Nanobody variants against a bacterial GNAT family acetyltransferase

Our target is a bacterial GNAT family acetyltransferase: MWHACGLTRPWNDPRADLDQARAGATSTVLVARRAGVVVGTVMAGVDGHRGWVYYLGVQPGEQGRGLGSALLRAAEAWLGAHGARKVQLMVRTGNPVSGFYAGHGYAVQDCLVLGRWLEPAAG

Our starting nanobody, numbered sequentially along its chain, is: QVQLVESGGGMVQPGGSLRLSCAASGFPFSDYDMSWVRRAPGKGPEWVSVIYSEENLESYADSVEGRFTISRDNAKNTLYLQMNSLKPEDTALYYCARLDFPNYRLKIYWGQGTQVTVSS

Every structure and outcome here comes from prediction rather than measurement.

1. Following E58D, the target is predicted to be bound worse than by the starting design, our current lead. The binder's Glu58, in CDR2, makes a backbone-to-backbone hydrogen bond with Arg33 on a target strand. Aspartate keeps the charge, but the model cannot place this candidate reliably. Aspartate is less comfortable in extended strands, so it may unsettle the pairing.

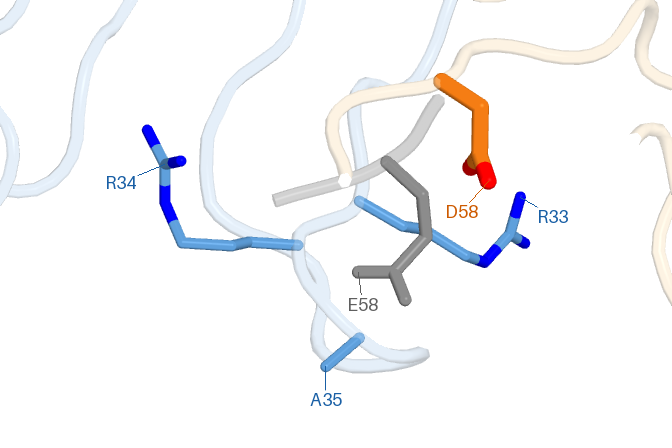
E58D is shown near target Arg33, Arg34 and Ala35, with the old side chain gray, the new one orange and target residues blue. Each close-up shows one of several predicted models, with close polar atoms joined by dashes; only those that persist from model to model count as bonds in the text.

2. If we make F101Y, the nanobody is expected to bind less strongly. Its Phe101, in CDR3, rests against Arg73 and Glu76 on a target helix. Tyrosine adds only a hydroxyl, which could be costly to bury without a partner, although we have no dependable complex in which to check that.

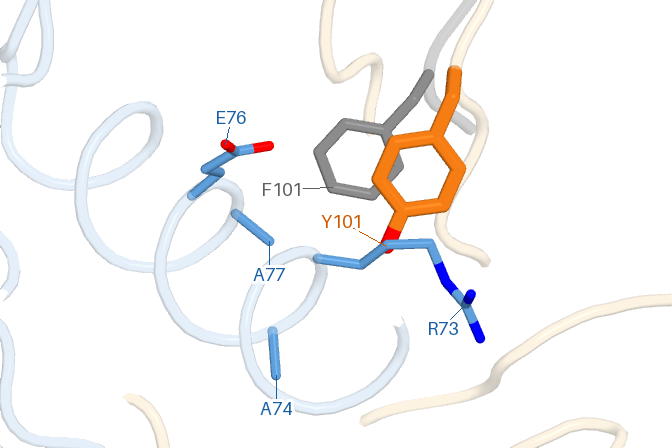
F101Y is overlaid on the earlier pose beside target Arg73, Ala74, Glu76 and Ala77.

3. The change is E54Y, and the predicted effect is a looser hold. In the current lead, CDR2's Glu54 forms a salt bridge with target Arg73. Where tyrosine would sit is uncertain, but a neutral ring cannot supply that negative charge, which plausibly explains the decline.

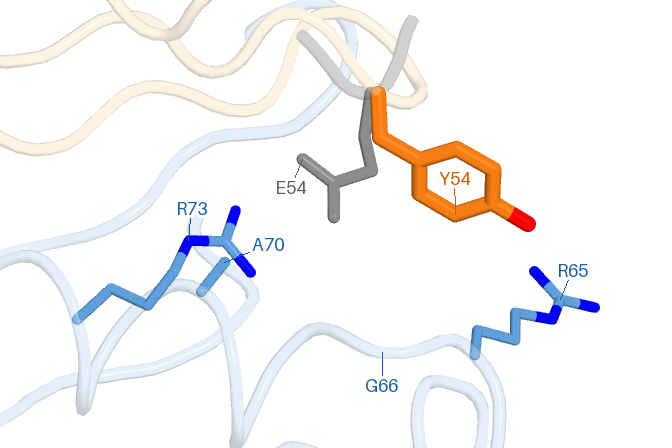
E54Y is overlaid on the earlier pose near target Arg65, Gly66, Ala70 and Arg73.

4. According to the prediction, Y52W makes the binder worse at holding the target. Tyr52, in CDR2, lies against the target's Ala70 and Ala74, whose small side chains let a ring approach the helix. The tryptophan candidate has no convincing binding arrangement; perhaps the double ring needs more room than this patch offers.

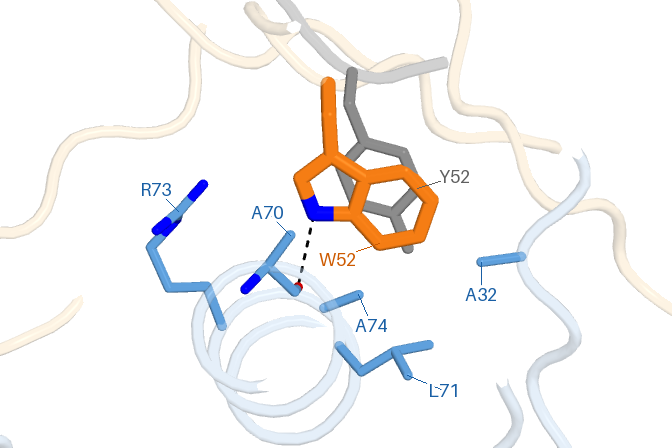
Y52W is shown with target Ala32, Ala70, Leu71, Arg73 and Ala74.

5. Per the model, binding after F101E moves downward from the current lead. The binder gives up the ring that meets target Arg73 and Glu76, and its placement is unresolved. You might imagine glutamate pairing with that arginine, but it could also repel the target's glutamate. Taken with the tyrosine result, this suggests a preference for a nonpolar side chain.

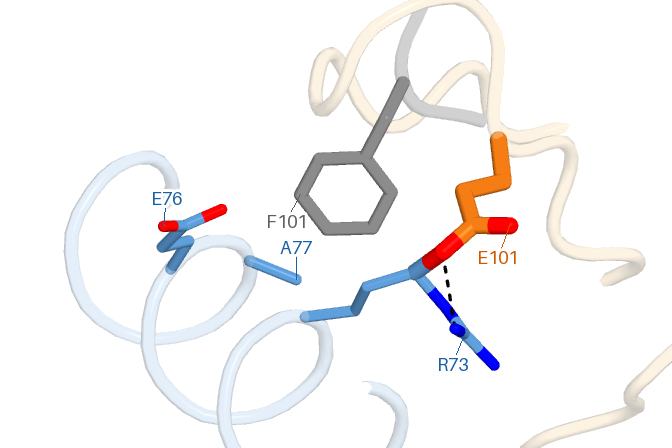
F101E is shown beside target Arg73, Glu76 and Ala77.

6. For N56D, the computed binding outlook is negative. Asn56, in CDR2, sits against Ala35 in a target loop, and their backbones share a hydrogen bond. Aspartate has almost the same shape, so its charge or the loss of the amide may be responsible. The model offers no trustworthy new contacts.

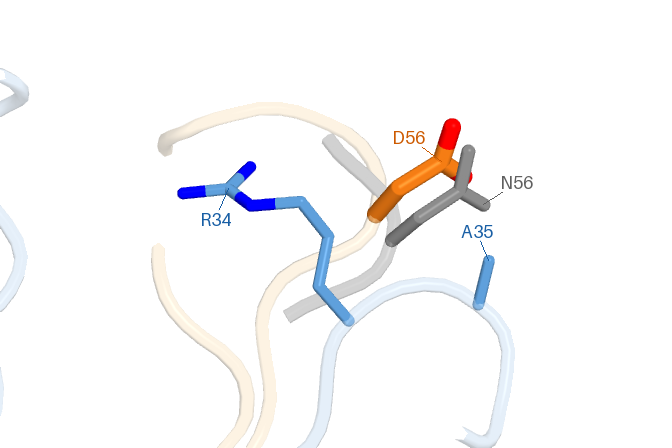
N56D is shown next to target Arg34 and Ala35.

7. Following N56T, we expect the target to be bound worse than by the current lead. Threonine is neutral, yet it too leaves the complex uncertain, so charge alone cannot explain both results. Asparagine readily adopts unusual turn conformations, and it may help present the binder's backbone to target Ala35.

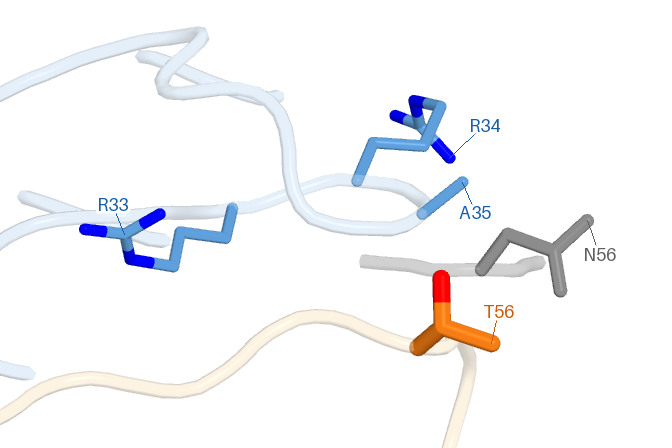
N56T is shown with target Arg33, Arg34 and Ala35.

8. If we introduce E55W, the nanobody is predicted to bind less strongly. Glu55, in CDR2, has a backbone hydrogen bond to target Arg34, while the tryptophan candidate cannot be positioned with confidence. An acidic residue may simply suit this arginine's neighborhood better than a bulky ring. The starting design remains the current lead.

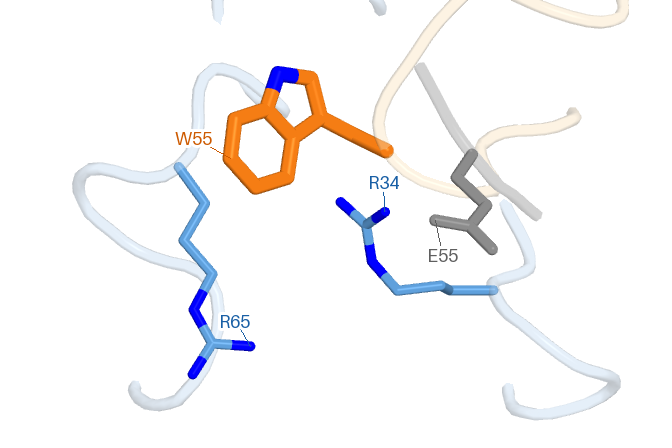
E55W is overlaid on the earlier pose near target Arg34 and Arg65.

9. The change is L106P, and the predicted effect is a far tighter hold. Leu106, in CDR3, contacts target Ala77 and Gly80; proline keeps only the contact with Ala77. Added packing therefore does not explain the gain. Proline restricts the backbone and may hold the loop in a shape that fits the helix. This candidate becomes the current lead.

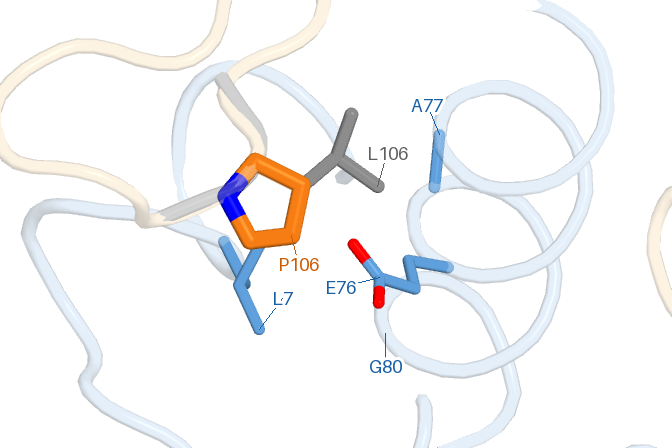
L106P is shown near target Leu7, Glu76, Ala77 and Gly80, with the old binder laid onto the new pose.

10. According to the prediction, E58W makes the binder far worse at holding the target. We are back at the CDR2 residue whose backbone pairs with target Arg33, and again no reliable complex emerges. Both a shorter acid and a large aromatic fall behind glutamate, suggesting that the side chain matters even where the backbone makes the bond.

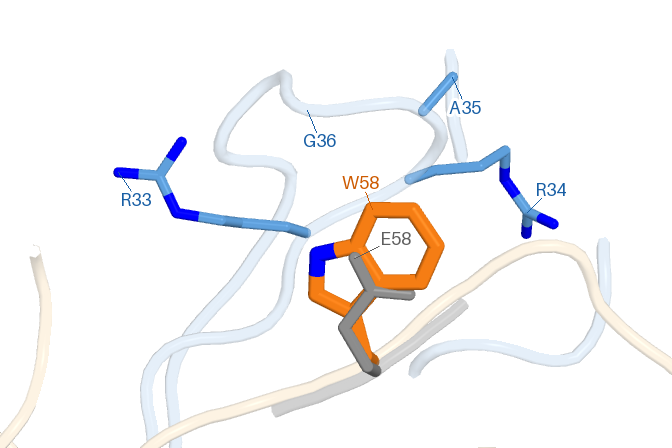
E58W is overlaid on the earlier pose beside target Arg33, Arg34, Ala35 and Gly36.

11. Per the model, binding after P28T moves upward from the current lead. Neither proline nor threonine at this CDR1 position makes a consistent contact with the target, so the contacts cannot tell us why. An indirect effect on loop shape is possible. We carry P28T forward together with L106P.

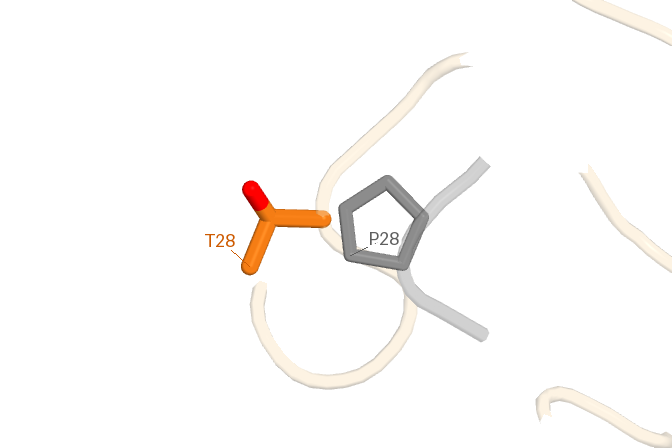
P28T is shown with no target residue close enough to draw.

12. For D33T, the predicted binding outlook is strongly negative. The binder's Asp33, in CDR1, forms a salt bridge with target Arg73. Threonine removes the charge, and the model is unsure how this candidate docks. Recall E54Y: the target's arginine appears to favor having both acidic partners.

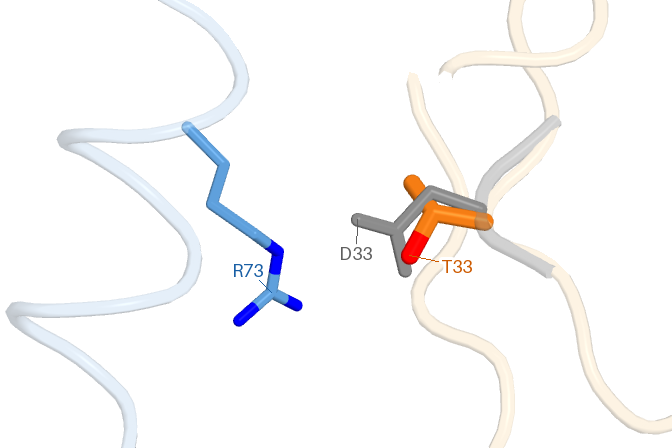
D33T is overlaid on the earlier pose beside target Arg73.

13. Following L57I, the target is expected to be bound far worse than by the current lead. Leu57, in CDR2, nestles against target Arg34 and Leu67, spanning a strand and a helix. Isoleucine is just as large and also hydrophobic, but branches closer to the backbone. That may spoil the fit, though the new arrangement is too uncertain to inspect.

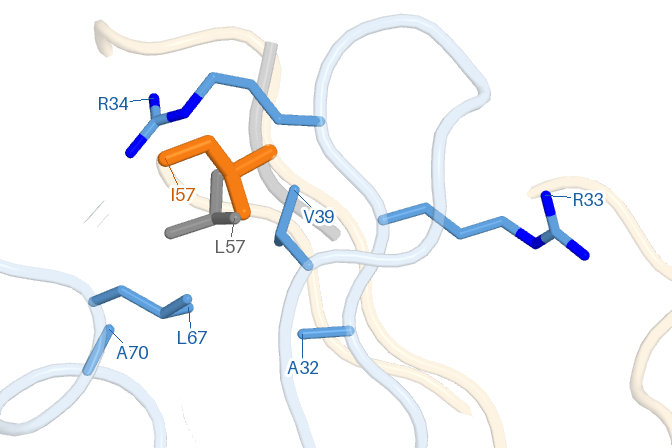
L57I is overlaid on the earlier pose among target residues including Arg34, Val39, Leu67 and Ala70.

14. If we make I108L, the nanobody is predicted to bind far less strongly. Ile108, in CDR3, presses against target Ala77, whereas leucine only grazes target Ala81. Elsewhere, binder Glu58 gains packing against target Arg33, and binder Pro45 loses its contact with target Ala81. Weaker support at the target's Ala77 is a plausible cause, and we keep isoleucine.

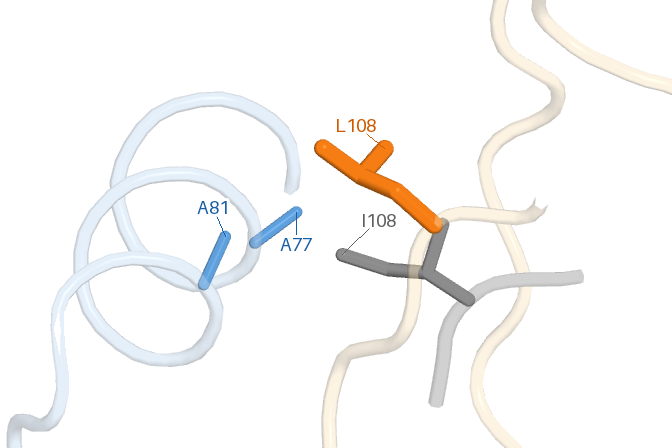
I108L is shown with target Ala77 and Ala81.

15. The change is F29I, and the modelled effect is a tighter hold. This CDR1 position has no persistent target contact before or after. Two framework contacts actually disappear, binder Pro45 with target Ala81 and binder Trp47 with target Leu30, so the contacts leave the gain unexplained. The smaller side chain might alter packing within the nanobody. F29I joins the current lead.

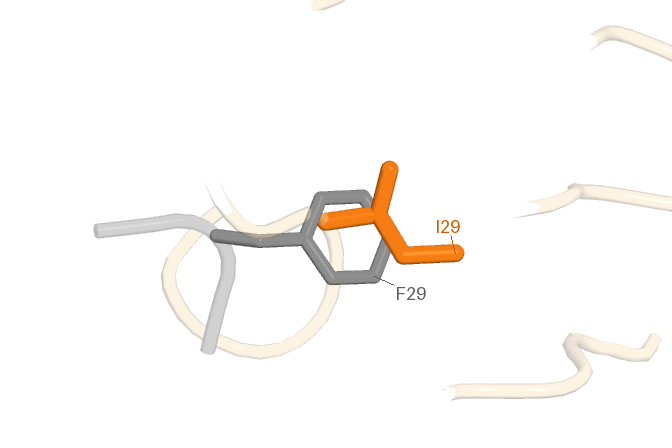
F29I is shown without target residues, as none lies near enough.

16. According to the prediction, Y52V makes the binder far worse at holding the target. Valine probably cannot cover target Ala70 and Ala74 as the CDR2 tyrosine does, and the candidate has no well-defined placement. With the larger tryptophan also disfavored, this site seems selective about size and shape. We keep tyrosine.

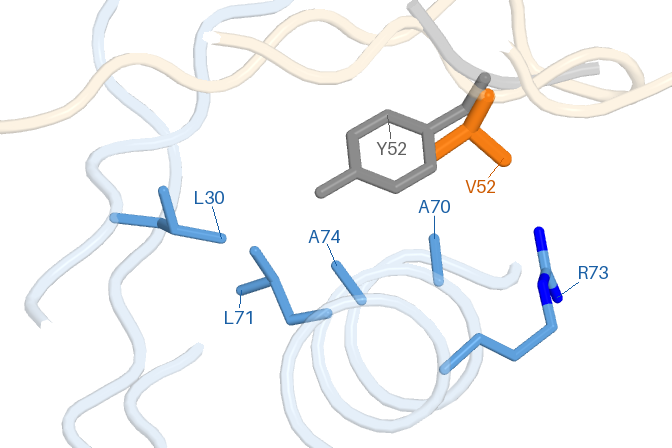
Y52V is overlaid on the earlier pose near target Leu30, Ala70, Leu71, Arg73 and Ala74.

The best design in this series is P28T/F29I/L106P, which has a confidently modelled interface and is predicted to bind far better than the start. Its sequence is: QVQLVESGGGMVQPGGSLRLSCAASGFTISDYDMSWVRRAPGKGPEWVSVIYSEENLESYADSVEGRFTISRDNAKNTLYLQMNSLKPEDTALYYCARLDFPNYRPKIYWGQGTQVTVSS

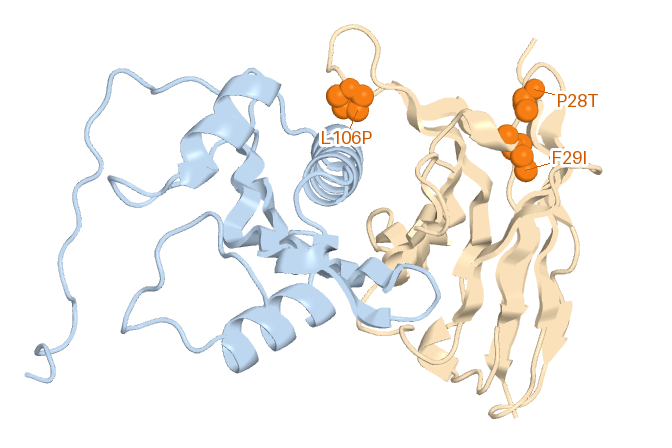
The whole final complex is shown with the target pale blue, the binder pale orange and the side chains that differ from the start as orange spheres.

So what does this target want from a binder? First, the predictions favor backbone pairing along its strand and the adjoining loop. Binder Asn56, Glu58, Tyr60 and Asp62 pair with target Ala35, Arg33, Val31 and Val29, respectively. The framework adds salt bridges from binder Asp62 to target Arg22 and from binder Glu65 to target Arg33, although no candidate tests these. Within CDR2, Glu55, Asn56, Leu57 and Glu58 are each preferred to the replacements tried.

Second, they favor nonpolar cover for the target's alanine-rich helix. Binder Tyr52 lies over target Ala70 and Ala74, while binder Trp47, Leu99, Phe101, Pro106 and Ile108 gather around target Ala77. On the same helix, Arg73 is best served by two binder acids, Asp33 and Glu54.

Third, they favor proline at binder position 106, along with threonine at 28 and isoleucine at 29, possibly because these shape the loops. They argue against removing either acid, adding polarity at binder position 101, or resizing the side chain at 52. And they warn against assuming that a conservative mutation is harmless: at binder positions 57 and 108, merely moving a methyl branch brings a large loss in predicted binding.